Designing a nanobody against an Rpn family nuclease

A largely helical protein surface poses a mixed chemical problem. At this site, aromatic and aliphatic side chains lay among polar and charged ones, so a binder had to cover the nonpolar groups without stranding the polar ones away from water or a hydrogen-bonding partner. The target was an Rpn family recombination-promoting nuclease/putative transposase from an uncultured Acetatifactor species, possibly just one domain of it.

Target sequence: MSLIEHKTAPDYNVCMQVFRYMVYIWETYEREAETVQEGMSKRQGFLYPPILPIVYYEGARQWNVPLNFRSRIREGQTFGKYLPDFEYYLVPLRDFSNEALMEKGDEISLVMMINKLQTAEDVEKFRKLFMRPRYAP

Starting nanobody: QVQLQESGGGLVQAGGSLRLSCAASGNTFILFWMGWYRQAPGKEREFVAAIDIFGITAYADSVKGRFTISRDNAKNTVYLQMNSLKPEDTAVYYCASGGKRYWGQGTQVTVSS

Folding the sequences together gives this model.
Amino acid sequence: MSLIEHKTAPDYNVCMQVFRYMVYIWETYEREAETVQEGMSKRQGFLYPPILPIVYYEGARQWNVPLNFRSRIREGQTFGKYLPDFEYYLVPLRDFSNEALMEKGDEISLVMMINKLQTAEDVEKFRKLFMRPRYAP
Amino acid sequence: QVQLQESGGGLVQAGGSLRLSCAASGNTFILFWMGWYRQAPGKEREFVAAIDIFGITAYADSVKGRFTISRDNAKNTVYLQMNSLKPEDTAVYYCASGGKRYWGQGTQVTVSS
Repeated sequence: MSLIEHKTAPDYNVCMQVFRYMVYIWETYEREAETVQEGMSKRQGFLYPPILPIVYYEGARQWNVPLNFRSRIREGQTFGKYLPDFEYYLVPLRDFSNEALMEKGDEISLVMMINKLQTAEDVEKFRKLFMRPRYAP
Repeated sequence: QVQLQESGGGLVQAGGSLRLSCAASGNTFILFWMGWYRQAPGKEREFVAAIDIFGITAYADSVKGRFTISRDNAKNTVYLQMNSLKPEDTAVYYCASGGKRYWGQGTQVTVSS
């Protein structure tokens, strides 16, 4: 599951912003599970869905914001394993041509290319263009 | 802002099979769990089966081994394959999503002995 945040300027607080969204998603998933069956989220085998935080950057300035969450925490290294840490995946769209994006050949590259070509196209159009049945692979 | 449409109900003899479908439309972006509930006349609605967006399933004990829930995320559709049907399975079957936030209109399943 991918979480996509769109930015037009560098934002030093983006990692906290995506973390807040990740927590909201996990809480919503848990609440739905508890509504399905009481106690489902308390079982030993219950797991939260994986979330890939992605930042699409369309601005002209160099993105100089650190990728990891712990860099935003005072004395983050001192407390080490007791603090949350993760990285978002940065996609600086101005640095990629449509040809370079096609060469990468992954779902992220395909989303990047669609965003450059259209401002309001939804995920379904993306899926229709690049998720065609692959009879021969 | 989410609409759920059930189909596939009907009359079947005991030991028979039916397949229910539930198609979701509208703003379906954050529907993590979809499921089936049923209500027999004079009884409270009860849980049958549920499936999340990754295919993790949960079943009521009364249907385990007989019913199979599946999901097609591309179509926003959930299926309930009901095998070895019993008269006790007779009920209106409701599709639900978003932690019971959204409900379909229900589809009648009648199992004759």

All structures here were computed, and every effect on binding is a prediction drawn from them, not a measurement. Residues are numbered sequentially along each chain, not by an antibody scheme.

The first variant combined Ile30Thr in CDR1, Asp52Asn in CDR2 and Gly98Gln in CDR3, the nanobody's three binding loops. Ile30 and Gly98 had only grazed target Glu32, while Asp52 had hydrogen-bonded to target Tyr29. Placed in the starting design, these edits shifted predicted binding very unfavorably. No reliable bound arrangement emerged, so the contacts could not explain the loss.

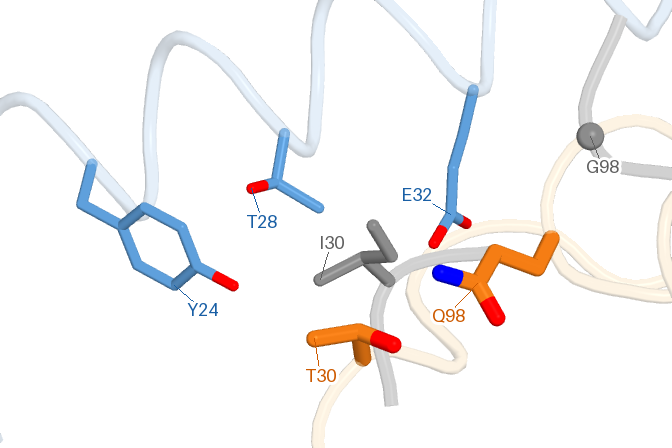
Ile30Thr and Gly98Gln near target Tyr24, Thr28 and Glu32, with old side chains gray, new ones orange and target residues blue. Each close-up shows one of several predicted models, with close polar atoms joined by dashes; some don't hold up in repeat predictions, and the text doesn't count them.

Gly99Ser altered a CDR3 residue that had lightly touched target Glu32 and Thr35. Carrying it, the binder was expected to attach about as firmly as before. Serine kept those faint contacts despite a shift in pose, suggesting room for a small side chain but little reward. The edit was not kept.

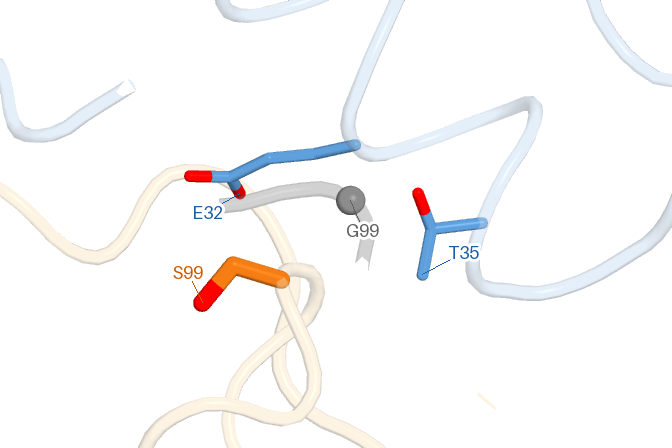
Gly99Ser beside target Glu32 and Thr35.

Trp33Val replaced a CDR1 residue that had lain against target Tyr29, Glu32, Ala33, Val36 and Met40, with a backbone hydrogen bond to Glu32. The mutant was predicted to bind far less avidly than the current lead, still the starting design. It could not be placed with confidence, perhaps because valine was too short to cover that broad patch.

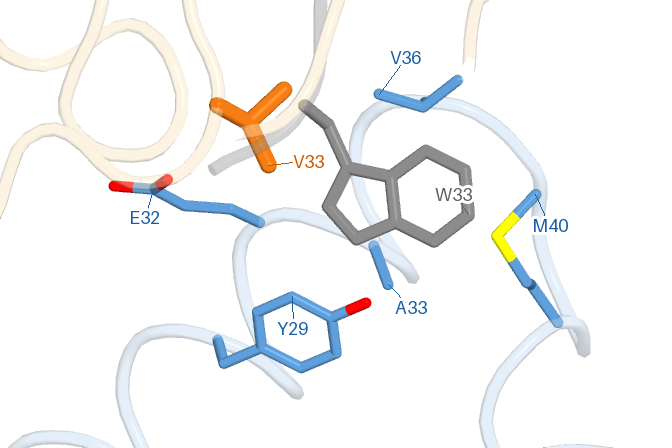
Trp33Val with target Tyr29, Glu32, Ala33, Val36 and Met40.

Ile30Gly removed the CDR1 side chain that had grazed target Glu32. In the current lead, it shifted modelled binding favorably. The binder settled differently, with Gly30 just brushing target Thr28 and Glu32. Since no substantial contact appeared, the benefit may have come from reduced bulk or a freer backbone. This variant became the current lead.

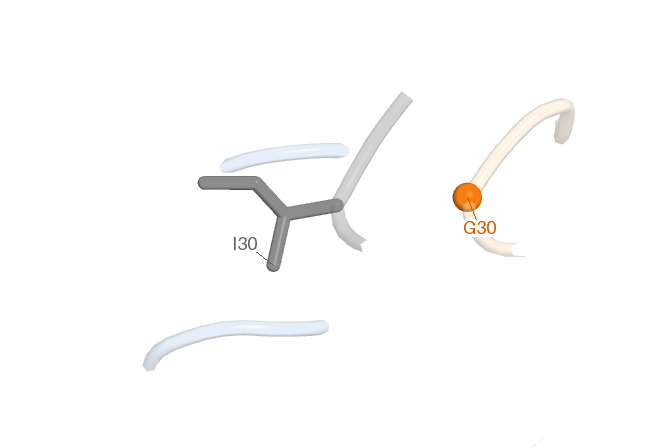
Ile30Gly, with no target residue near enough to be drawn.

The next variant joined Gly30Lys, Phe54Tyr and Gly98Arg. Both glycines had made only glancing contact around target Glu32, whereas Phe54 in CDR2 had rested on target Pro49 and Pro50. With these edits, the binder was expected to attach much less firmly. No convincing complex formed. Long, charged side chains in place of glycines could have disturbed the loops, but their effects were inseparable from that of the new hydroxyl.

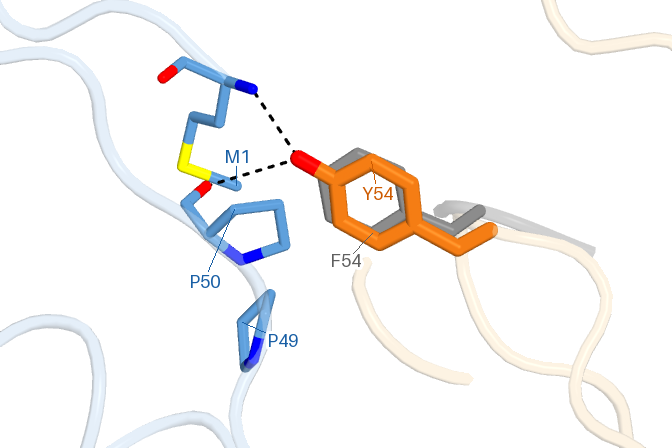
Phe54Tyr beside target Met1, Pro49 and Pro50.

Leu31Gly changed a CDR1 residue that had scarcely reached target Glu32. This mutant was predicted to bind more avidly than the current lead. Gly31 made a backbone hydrogen bond to target Glu32, and binder Phe29 now lay against target Tyr24, Ile25 and Thr28. Glycine probably let the loop fit closer to the helix, so that losing one side chain brought another into use. The edit was carried forward with Ile30Gly.

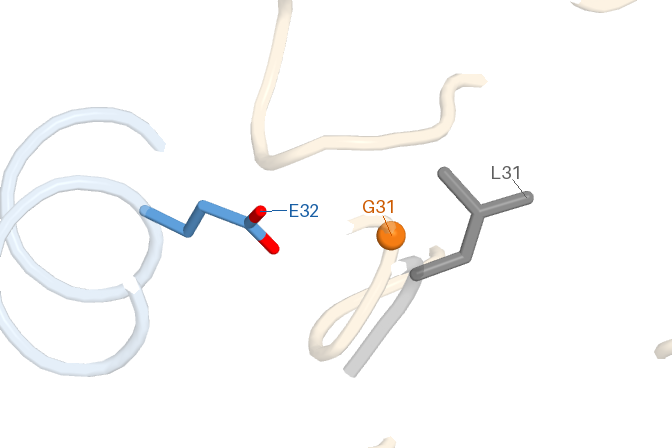
Leu31Gly next to target Glu32.

Phe29Tyr, Asp52Ala and Gly99Ala came together. Binder Phe29 had covered target Tyr24, Ile25 and Thr28, Asp52 had hydrogen-bonded to target Tyr29, and Gly99 had skimmed target Glu32, Thr35 and Val36. Introduced into the current lead, the edits moved predicted binding sharply in the unfavorable direction. The binder's new tyrosine found no stable contact, Ala52 kept the packing but lost the hydrogen bond, and framework Phe47 left target Gln37. Ala99 pressed against target Glu32 and Thr35, apparently without making up for those losses.

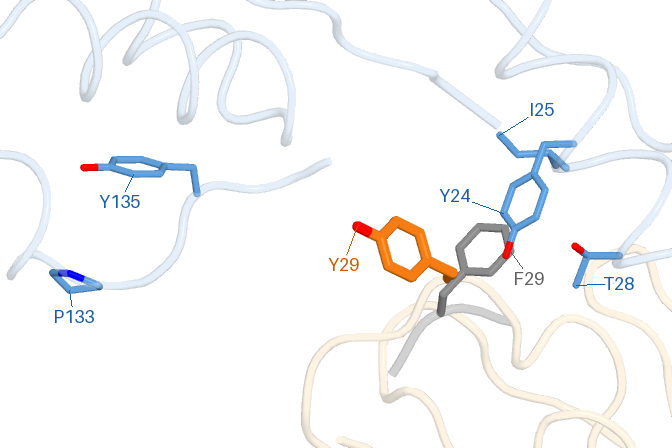
Binder Phe29Tyr with target Tyr24, Ile25, Thr28, Pro133 and Tyr135.

Another variant carried Phe32Val, Gly99Asp and Lys100Phe. Phe32 in CDR1 had nestled among target Met1, Ile25, Thr28, Tyr29 and Glu32. In CDR3, Gly99 had skimmed the helix, and Lys100 had held target Thr35 through packing and a backbone hydrogen bond. So edited, the binder was expected to attach far less firmly, and its placement was uncertain. Losing the ring at position 32 and adding an acid near target Glu32 were both plausible causes.

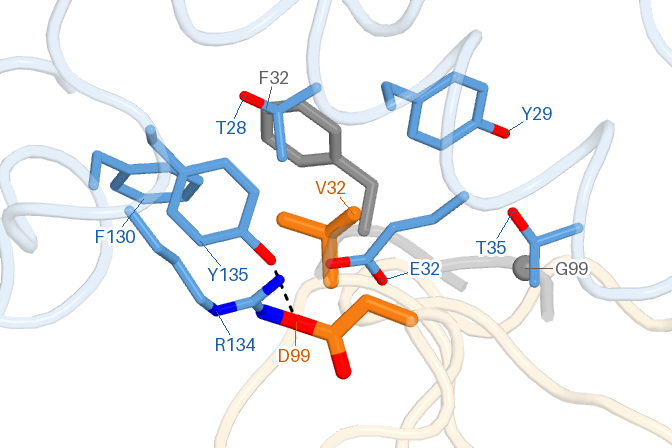
Phe32Val and Gly99Asp with target residues including Thr28, Tyr29, Glu32 and Thr35.

Asp52Glu, Phe54Met and Ala58Lys all fell in CDR2. Asp52 had bonded to target Tyr29, Phe54 had contacted target Met1, Pro49 and Pro50, and Ala58 had hardly reached target Gln37 and Met40. The mutant was predicted to bind more avidly than the current lead. Glu52 preserved the hydrogen bond, Met54 stayed on the prolines, and Lys58 hydrogen-bonded to target Gln37 while lying against Met40. Binder Phe47 and Ala50 lost their packing on target Val36, and Phe47 also left Gln37. Lysine's long hydrocarbon stem and polar tip plausibly suited this mixed patch, although no edit was tested alone. All three entered the current lead.

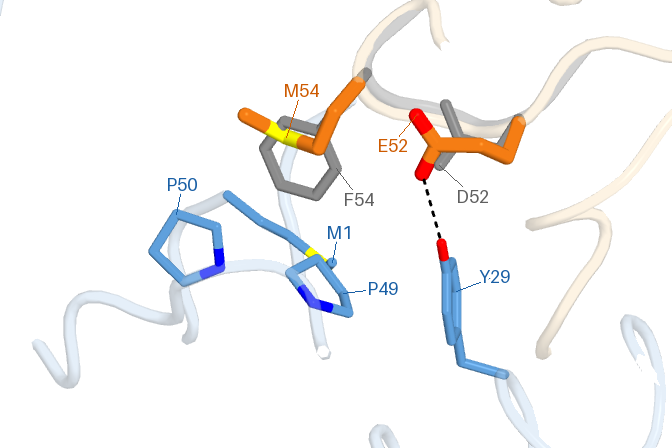
Phe54Met and Asp52Glu near target Met1, Tyr29, Pro49 and Pro50, with the old binder laid onto the new pose.

Phe29Ile, Gly30Leu and Gly31Tyr rewrote a stretch of CDR1. Phe29 had lain on target Tyr24, Ile25, Thr28 and Tyr135, Gly30 had made only light contacts, and Gly31 had bonded through its backbone to target Glu32. In the current lead, the set shifted computed binding very unfavorably. The binder moved, with Ile29 on target Phe130, Leu30 on target Thr28 and Tyr31 lacking the hydrogen bond. Binder Glu52 also lost its bond to target Tyr29, and Met54 left target Pro49, suggesting that reshaping one loop had displaced its neighbor.

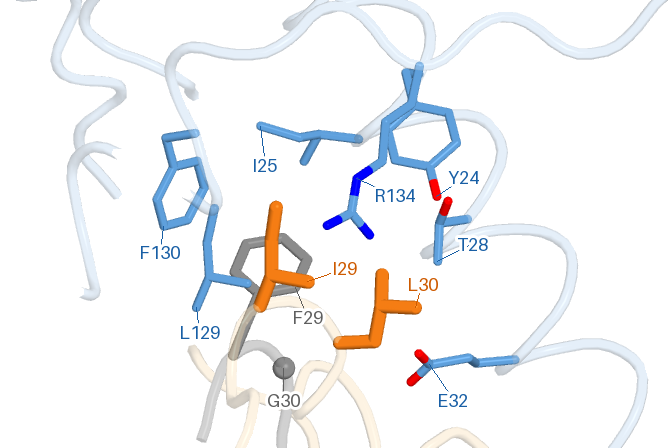
Phe29Ile and Gly30Leu with target residues including Tyr24, Thr28, Glu32 and Phe130.

Gly30Phe replaced the glycine that had brushed target Thr28, Glu32 and Tyr135. Carrying it, the binder was expected to hold much less firmly. The ring found no lasting partner, and in the altered pose binder Phe29 left target Tyr24 and Thr28 while Gly31 lost its hydrogen bond. Bulk at position 30 seemed to prevent the adjacent residues from seating.

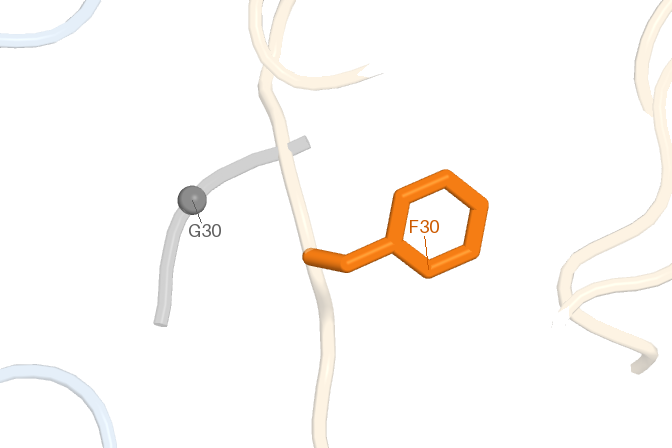
Gly30Phe, with the old binder laid onto the new pose and no target residue close enough to draw.

Trp33Phe exchanged the ring that had spanned target Tyr29, Glu32, Ala33, Val36 and Met40. The mutant was predicted to bind about as avidly as the current lead. Phenylalanine retained those partners and the backbone hydrogen bond, although the pose changed and binder Lys58 came off target Met40. Set beside the valine result, this suggested that a broad aromatic face mattered more than the indole itself. The current lead kept tryptophan.

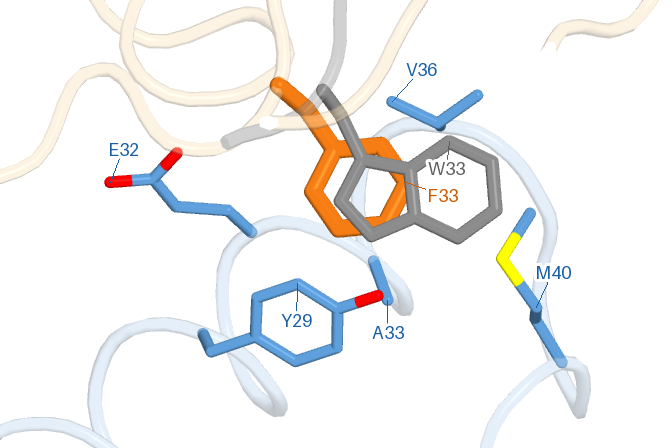
Trp33Phe against target Tyr29, Glu32, Ala33, Val36 and Met40.

Gly30Leu, Glu52Asp and Lys100Leu were then combined. Gly30 had sat lightly against the target, Glu52 had bonded to target Tyr29, and Lys100 had held target Thr35. Placed in the current lead, they caused a large unfavorable shift in predicted binding. Asp52 kept its hydrogen bond, but Leu100 only grazed target Thr35 and Leu30 had no steady partner. The binder moved, and its Phe29 and Gly31 lost the same contacts as with Gly30Phe, so bulk at position 30 probably contributed.

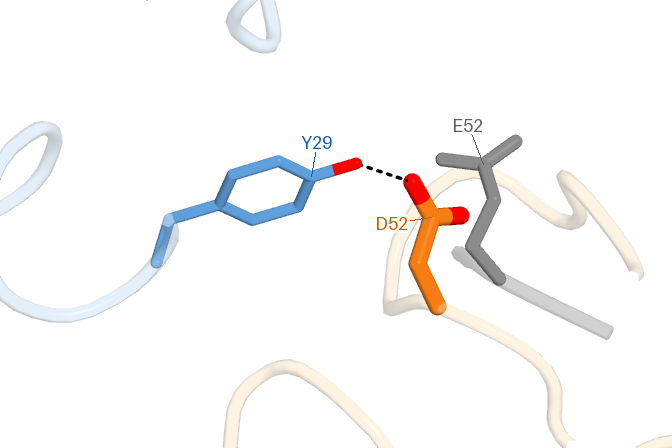
Glu52Asp beside target Tyr29.

Phe32Ser changed the residue set among target Met1, Ile25, Thr28, Tyr29, Glu32 and Tyr135. With serine there, the binder was expected to attach far less firmly. The backbone hydrogen bond to target Glu32 survived, but packing shrank to target Tyr29, and binder Phe29 slipped off target Thr28. Although binder Ala50 regained target Val36, a small polar group apparently could not replace the ring's nonpolar surface.

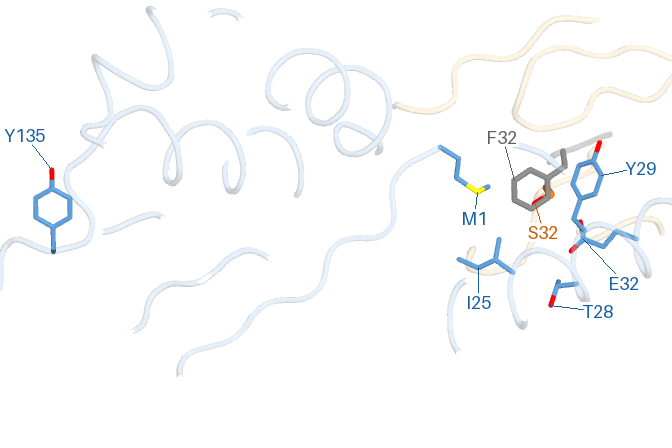
Phe32Ser among target Met1, Ile25, Thr28, Tyr29, Glu32 and Tyr135.

Gly98Leu altered a CDR3 residue in faint contact with target Glu32 and Thr35. The mutant was predicted to bind much less avidly than the current lead. The pose changed and leucine merely grazed target Glu32, so the contacts did not explain the size of the loss. The loop may have needed glycine's smallness or flexibility, consistent with the variants containing glutamine or arginine here.

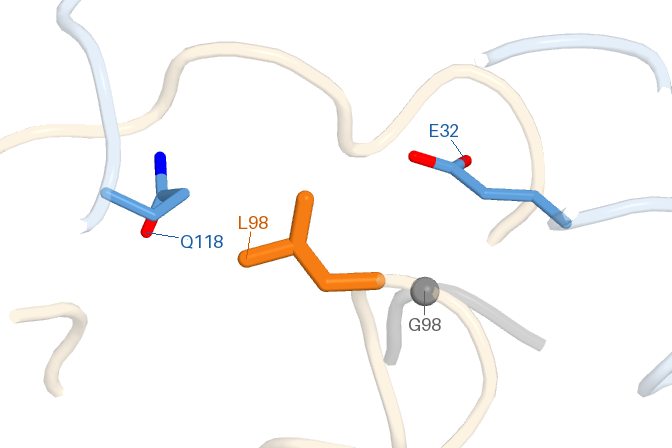
Gly98Leu with target Glu32 and Gln118.

Phe29Ile, Trp33Leu and Lys100Arg were made together. Phe29 had covered the patch around target Tyr24, Trp33 had stretched from target Tyr29 to Met40, and Lys100 had held target Thr35. In the current lead, these edits shifted modelled binding very unfavorably. In the new pose, Ile29 met target Tyr24, Phe126 and Leu129, and Leu33 packed only against target Glu32 and Ala33. Arg100 kept target Thr35 and added Val36, but binder Glu52 lost its hydrogen bond, Lys58 left target Met40, and binder Arg101 approached target Arg31. Reduced aromatic coverage and repulsion between like charges may both have contributed.

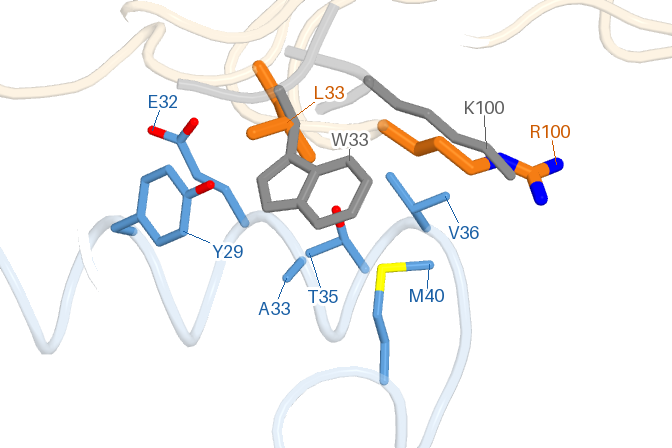
Trp33Leu and Lys100Arg with target Tyr29, Glu32, Ala33, Thr35, Val36 and Met40.

The best design overall carried Ile30Gly, Leu31Gly, Asp52Glu, Phe54Met and Ala58Lys. It was predicted to bind far better than the starting nanobody, and its interface was modelled with confidence.

Final sequence: QVQLQESGGGLVQAGGSLRLSCAASGNTFGGFWMGWYRQAPGKEREFVAAIEIMGITKYADSVKGRFTISRDNAKNTVYLQMNSLKPEDTAVYYCASGGKRYWGQGTQVTVSS

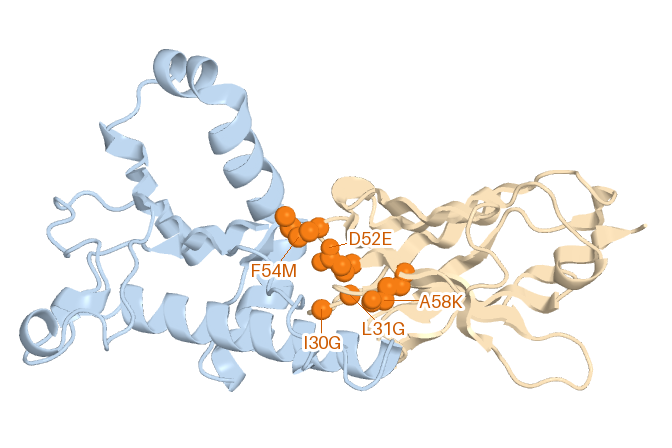
The whole final complex, with the target pale blue, the binder pale orange and side chains that differ from the start as orange spheres.

Taken together, the predictions favored a binder that laid CDR1 aromatics along the target helix. These were Phe29 against target Tyr24, Ile25, Thr28 and Tyr135, Phe32 around target Ile25, Thr28 and Tyr29, and tryptophan or phenylalanine at position 33 reaching target Val36 and Met40. Glycines at binder positions 30 and 31 seemed to let the loop seat, with positions 31 to 33 making backbone hydrogen bonds to target Glu32.

Around that core, the favored binder had an acid at position 52 to hydrogen-bond with target Tyr29, a nonpolar residue at 54 on target Pro49 and Pro50, Lys58 reaching target Gln37 and Met40, and Lys100 on target Thr35. These preferences were less certain because they came only from combined edits. The predictions argued against small replacements for the rings at binder positions 32 and 33, and against bulky side chains at 30 and 98, where sparse contact did not mean there was room to fill.